A tryptophan set in a helix marks this binding site, which spans helices and loops of a virion structural protein from an unclassified member of the Caudoviricetes. The binder is a nanobody. All structures and outcomes described here are computed, and none is measured.

Target sequence: MAITIPYTRLASFKNLDKNLRWGQAFHSHMELHKITNPEDKEWCDKLWNADDRTAADLLASVVDYNN

Starting nanobody: QVQLQESGGGLVQAGGSLRLSCAASGTSSDYYIWGWYRQAPGKQREWVAGIASNDRTQYADFVKGRFTISRDNAKNTVFLQMNSLKPEDTAVYYCNRLDIFDENDHLPWGKGTQVTVSS

Here is the predicted structure of the unmutated complex.
Amino acid sequence: MAITIPYTRLASFKNLDKNLRWGQAFHSHMELHKITNPEDKEWCDKLWNADDRTAADLLASVVDYNN
Amino acid sequence: QVQLQESGGGLVQAGGSLRLSCAASGTSSDYYIWGWYRQAPGKQREWVAGIASNDRTQYADFVKGRFTISRDNAKNTVFLQMNSLKPEDTAVYYCNRLDIFDENDHLPWGKGTQVTVSS
Repeated sequence: MAITIPYTRLASFKNLDKNLRWGQAFHSHMELHKITNPEDKEWCDKLWNADDRTAADLLASVVDYNN
Repeated sequence: QVQLQESGGGLVQAGGSLRLSCAASGTSSDYYIWGWYRQAPGKQREWVAGIASNDRTQYADFVKGRFTISRDNAKNTVFLQMNSLKPEDTAVYYCNRLDIFDENDHLPWGKGTQVTVSS
């Protein structure tokens, strides 16, 4: 199953923990650590390690605009 | 605060074409997602198409193949080319823009632009 990110969850998210990169904060917010299948976990790990440019590209590939 | 202005709507015969535009002001983010949405009377607003700052595009199933979303970064503008229009495409069309990393989470809606497709 391919990971998708609801648009409304993305649009309402604020990074309140300035010790984290945005990708790490969003990863924690969405509880992506709970995803265990290998393909989706790889995407989640990439988000955790991403700078802003990479995080934006990763998100653009998986946003569910219909929520 | 981001401000959005839609334009390009009008009355068109079925099978015709229109090109919608939406300009944003008040933002300079490099990382964003544009969306086109529509709302017919008595219906909920529904997503039509999206384009991200990396040019990745997506379309709702009902409009795939007939509409093309595009952008002009220099003008902070998104477009929707609408071909092969059908009466069921009649709606007010809205754009919005999400600046992905902006901590202001207000997603402003413009007034929209009316598209009316006659049979």

Numbering is sequential along each chain rather than by an antibody scheme. Every swap is in the binder, and each step is compared with the working design, the best so far.

Step 1 makes the swap Asp105Glu in CDR3, where the aspartate lies against target Lys14. In the prediction, this seems to leave affinity intact. Glu105 finds no steady partner, and binder Leu107 leaves target Ala11, so these contacts appear dispensable. The swap is not kept.

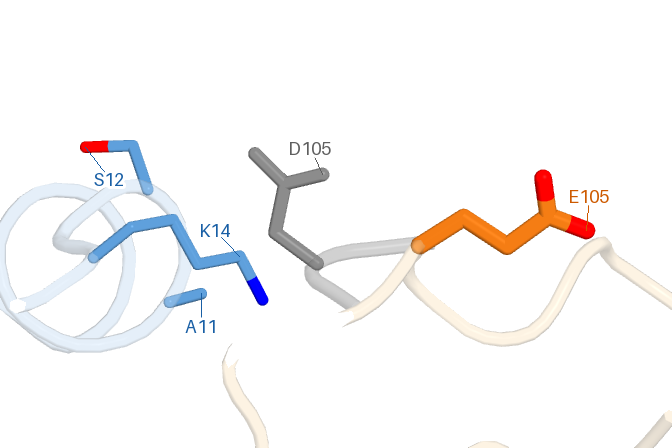
Asp105Glu near target Ala11, Ser12 and Lys14, with the old side chain in gray, the new one in orange and target residues in blue. Here and below, any dashes link polar atoms that lie close in one sampled model; only those that persist from model to model count as bonds in the text.

Step 2 combines Tyr31Trp, Gln58Leu and Phe101Ile. Tyr31 rests on target Arg53 and Ala56; Gln58 hydrogen-bonds to the target's Ala60 backbone and touches its Tyr65; Phe101 sits against target Trp22, Asp52, Ala55 and Ala56. One would expect this variant to bind far more weakly. It has no reliable modelled placement, and blame cannot be divided among the swaps.

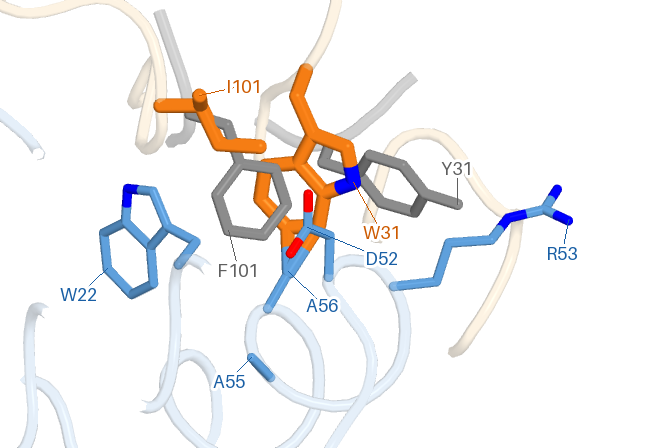
Phe101Ile and Tyr31Trp near target Trp22, Asp52, Arg53 and Ala56.

Step 3 combines Asn54Lys, Gln58Phe and Glu103His. Asn54 hydrogen-bonds to target Asp57, Gln58 meets target Ala60 and Tyr65, and Glu103 forms a salt bridge with target Lys18. The predicted outcome is a loss of binding. The complex is too uncertain to read, although altering several polar contacts at once may be the cost.

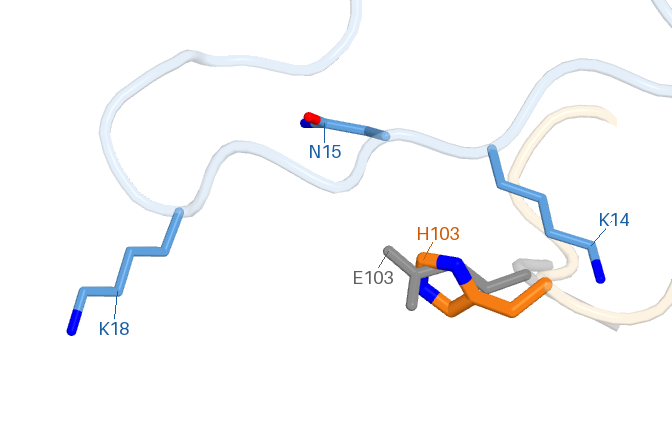
Glu103His near target Lys14, Asn15 and Lys18.

Step 4 tries Asp105Gly, removing the side chain that lies against target Lys14. Computed affinity matches that of the working design, which is retained. Gly105 only grazes target Ala11. Binder Gln58 gains a hydrogen bond to the target's Val63 backbone, while Phe101 and Leu107 lose touch with target Ala55 and Ala11, respectively. Position 105 appears to contribute little.

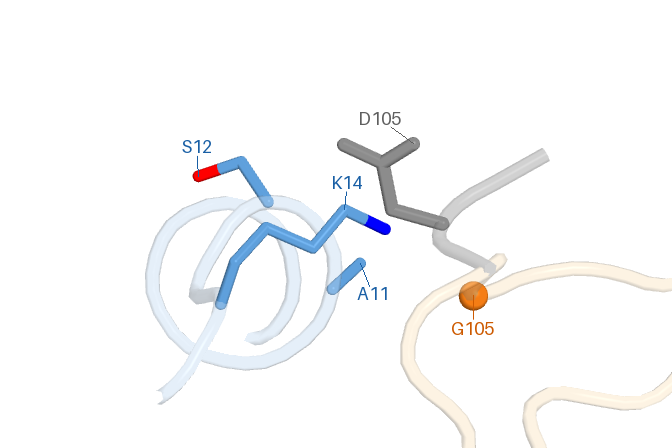
Asp105Gly near target Ala11, Ser12 and Lys14.

Step 5 makes Gln58Lys in CDR2, replacing the glutamine that bonds to the target's Ala60 backbone and leans on its Tyr65. The swap seems to enhance predicted affinity and enters the working design. Lys58 stays on Tyr65 and bonds to the target's Val63 backbone. Glutamine made that bond in step 4 without benefit, so the advantage may lie in lysine's reach and charge, which suit backbone carbonyls at a helix end.

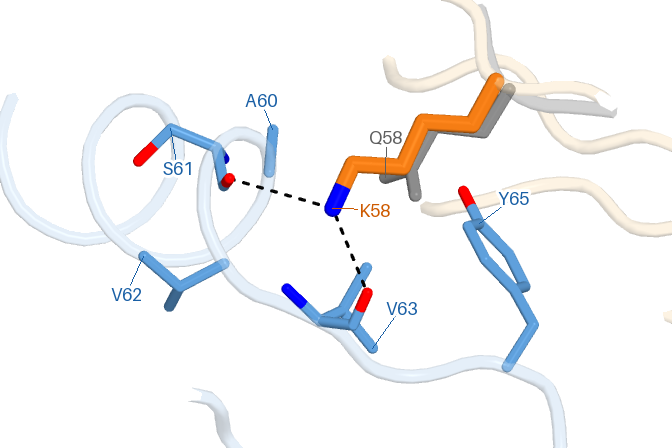
Gln58Lys near target Ala60, Ser61, Val63 and Tyr65.

Step 6 tries Ile100Trp in CDR3, where isoleucine nestles against target Trp22 and Ala56. One would expect much weaker binding from this variant. No credible pose emerges, perhaps because an indole is too large for the space beside Trp22.

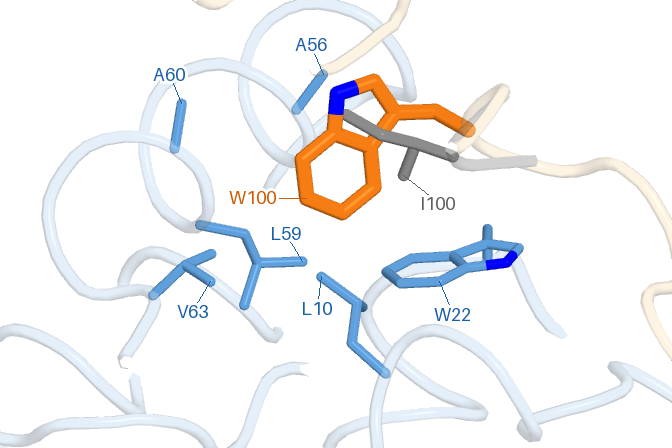
Ile100Trp near target Leu10, Trp22, Ala56 and Leu59.

Step 7 combines Ala52Leu, Ile100Phe and Phe101Asn. Binder Ala52 brushes target Ala60, while Ile100 and Phe101 both cover target Trp22 and Ala56. The computed outcome is a large loss of binding, and the nanobody's position is unresolved. Added bulk and the loss of a nonpolar ring are plausible causes, but they are not separated.

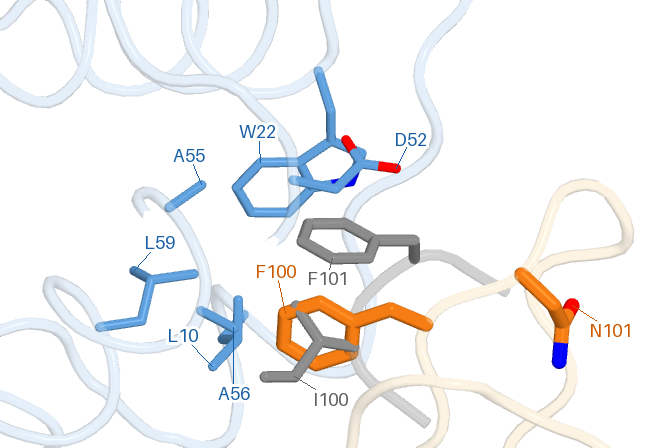
Ile100Phe and Phe101Asn, overlaid on the earlier design's pose, near target Trp22, Asp52 and Ala56.

Step 8 makes Ile33Leu in CDR1, where isoleucine contacts target Val63 and Tyr65. Predicted affinity increases, and the swap is carried forward. Leu33 keeps both partners and also reaches target Tyr7, while framework Tyr37 gains a hydrogen bond to the target's Tyr65 backbone. Leucine branches farther from the main chain, which probably lets it fill this nonpolar patch better.

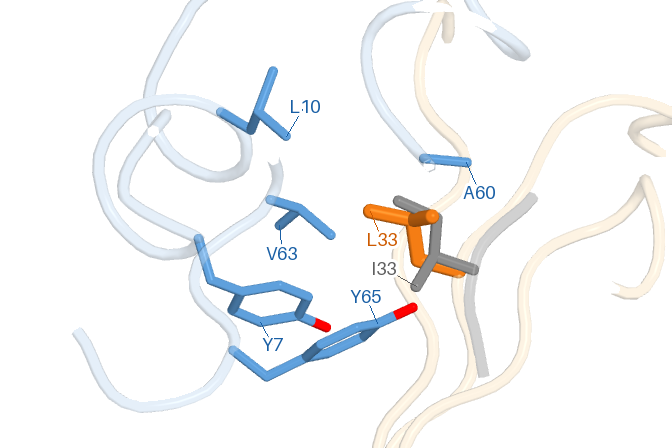
Ile33Leu near target Tyr7, Val63 and Tyr65.

Step 9 combines Gly50Leu, Ala52Ser and Leu107Ile. Gly50 skims target Tyr65, Ala52 skims target Ala60 and Tyr65, and Leu107 rests on target Tyr7 and Ala11. Together the swaps seem to diminish modelled affinity sharply. Leu50 now presses on Tyr65, Ser52 hardly meets Ala60, and Ile107 has no stable contact. Binder Leu33 loses target Tyr7, Val63 and Tyr65, so the new bulk at 50 may displace it, though that swap is not tested alone.

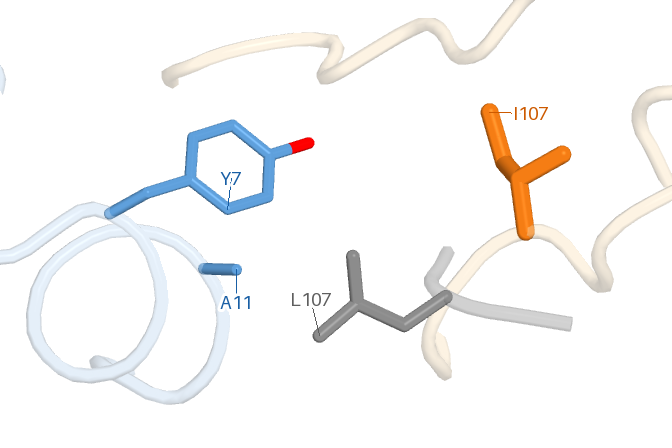
Leu107Ile near target Tyr7 and Ala11.

Step 10 tries Leu33Val, shortening the residue that spans target Tyr7, Val63 and Tyr65. One would expect this variant to bind far more weakly. Val33 retains the tyrosines but misses Val63, and new contacts from binder Glu103 to target Lys14 and Asn15 do not compensate. Valine is probably too short to fill the space that isoleucine and leucine occupy.

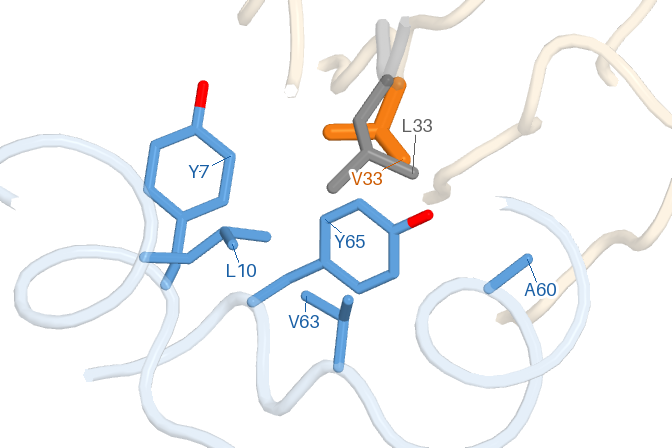
Leu33Val near target Tyr7, Val63 and Tyr65.

Step 11 combines Trp34Ala, Glu103Asn and Asn104Arg. Trp34 has marginal contact with target Tyr65, as Asn104 does with target Lys14. Glu103 bonds through its backbone to Lys14 and pairs with target Lys18. The predicted outcome is a gain in binding, and all three swaps join the working design. Asn103 gives up the salt bridge, lies on Lys14 and bonds to the target's Asn15 backbone, while Arg104 bonds to the backbone of target Leu10 and Ala11. Ala34 remains peripheral. Binder Ile51 gains a backbone hydrogen bond to Tyr65, and binder Ala52 settles on target Ala60. The added backbone bonds may explain the gain.

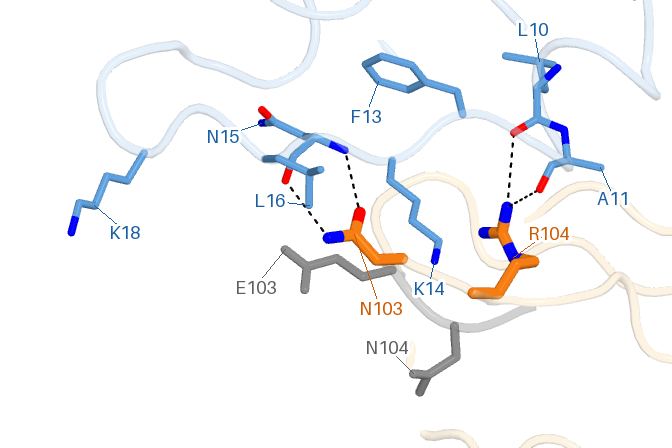
Glu103Asn and Asn104Arg near target Leu10, Ala11, Lys14, Asn15 and Lys18.

Step 12 combines Gly50Tyr, Asn54Arg and Phe101Trp. The original residues respectively graze target Tyr65, bond to target Asp57 and cover the patch around target Trp22. Computed affinity falls far below that of the working design, with no dependable pose. Every replacement is larger, which suggests crowding without locating it.

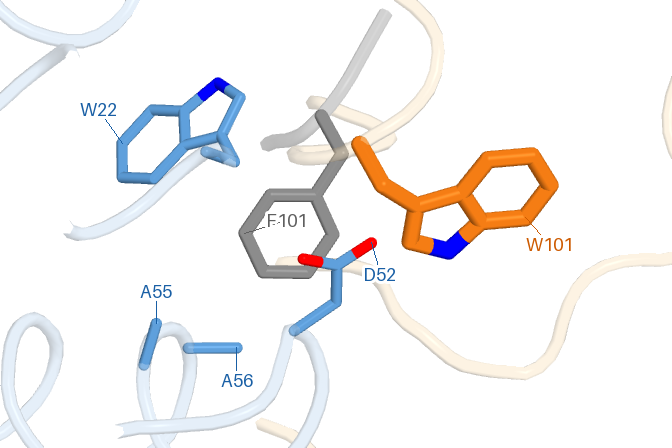
Phe101Trp near target Trp22, Asp52, Ala55 and Ala56.

Step 13 tries Ala34Trp, restoring tryptophan where alanine scarcely reaches target Tyr65. This seems to leave predicted affinity intact, and Ala34 stays. Trp34 is just as peripheral. Binder Asn54 gains packing against target Asp57, while Leu33 and Ala52 leave target Ala60 and Ile51 loses its bond to Tyr65. The gain in step 11 therefore probably comes from Glu103Asn, Asn104Arg or both.

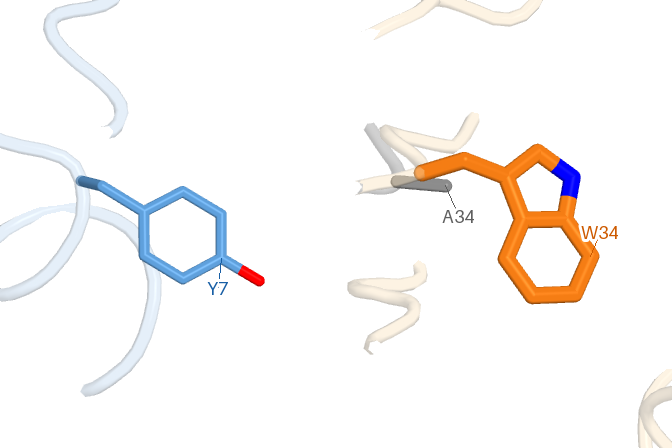
Ala34Trp shown with target Tyr7.

Step 14 tries Ile100Asp. The isoleucine contacts target Trp22 and Ala56, and its backbone hydrogen-bonds to Trp22. One would expect far weaker binding, and the variant cannot be placed with confidence. Burying a carboxylate on this nonpolar surface is likely costly. Taken with step 6, this suggests that both size and hydrophobicity matter here.

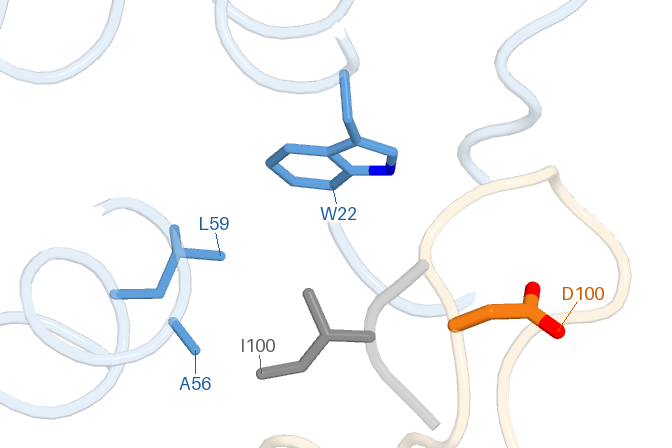
Ile100Asp, overlaid on the earlier design's pose, near target Trp22, Ala56 and Leu59.

Step 15 combines Ile51Thr, Ala52Glu and Phe101Leu. Ile51 bonds through its backbone to target Tyr65, Ala52 rests on target Ala60, and Phe101 adjoins target Trp22. The modelled outcome is a severe loss of binding. Without a trustworthy structure, either a charge against Ala60 or the missing ring could be responsible, and Ile51Thr cannot be excluded.

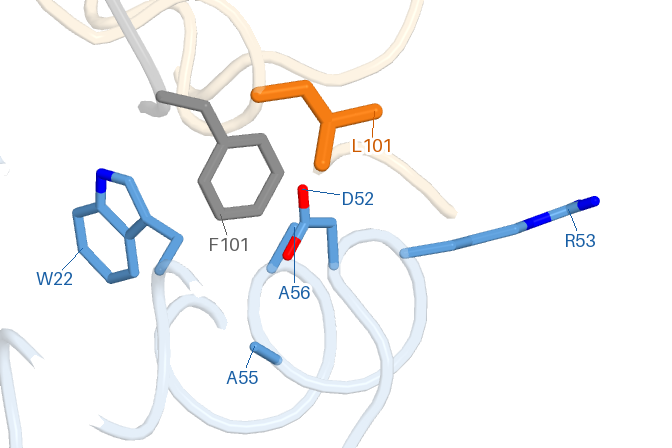
Phe101Leu near target Trp22, Asp52, Ala55 and Ala56.

Step 16 tries Phe101Ala alone, trimming the ring that covers target Trp22, Asp52, Ala55 and Ala56. Predicted affinity decreases greatly. Ala101 makes only faint contact with Trp22 and Asp52. Binder Tyr31, Leu33 and Lys58 also lose contacts with target Ala56, Tyr65 and Ser61, respectively, and new packing by binder Asn54 and His106 does not make up for this. The ring probably anchors the wider interface.

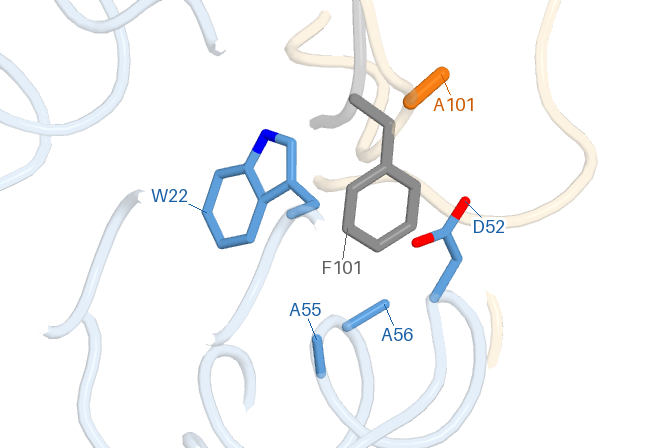
Phe101Ala near target Trp22, Asp52, Ala55 and Ala56.

The best design overall comes from step 11 and carries Ile33Leu, Trp34Ala, Gln58Lys, Glu103Asn and Asn104Arg. It is predicted to bind far better than the starting nanobody, with a confidently modelled interface.

Final nanobody: QVQLQESGGGLVQAGGSLRLSCAASGTSSDYYLAGWYRQAPGKQREWVAGIASNDRTKYADFVKGRFTISRDNAKNTVFLQMNSLKPEDTAVYYCNRLDIFDNRDHLPWGKGTQVTVSS

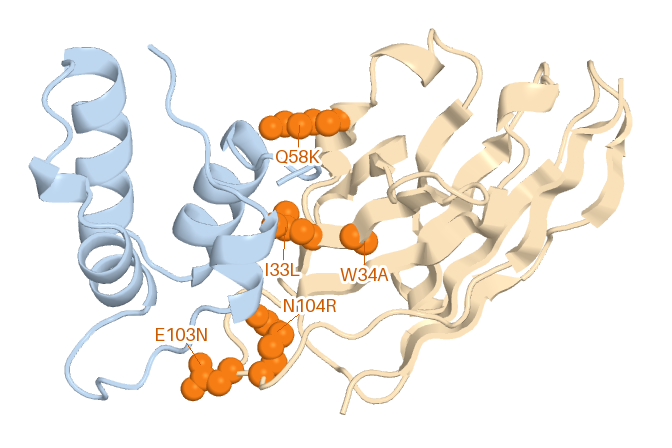
The final complex, with the target in pale blue, the binder in pale orange and side chains that differ from the start as orange spheres.

The predictions favor a binder that fits two largely nonpolar patches closely. Around target Trp22 and Ala56, they favor a medium aliphatic side chain at 100 and a phenyl ring at 101, as in Ile100 and Phe101. Among target Tyr7, Val63 and Tyr65, they favor leucine at 33 over isoleucine and especially valine. Polar side chains that reach the target's backbone complete the interface: Lys58 at target Ser61 and Val63, and the pair Asn103 and Arg104 at target Asn15, Leu10 and Ala11. Positions 34 and 105 tolerate the changes tried. The swaps to avoid are those that put bulk or negative charge at 100, remove the ring at 101 or shorten 33. Larger residues at 50, 52 and 54 also look unfavorable, although that evidence comes only from combined swaps.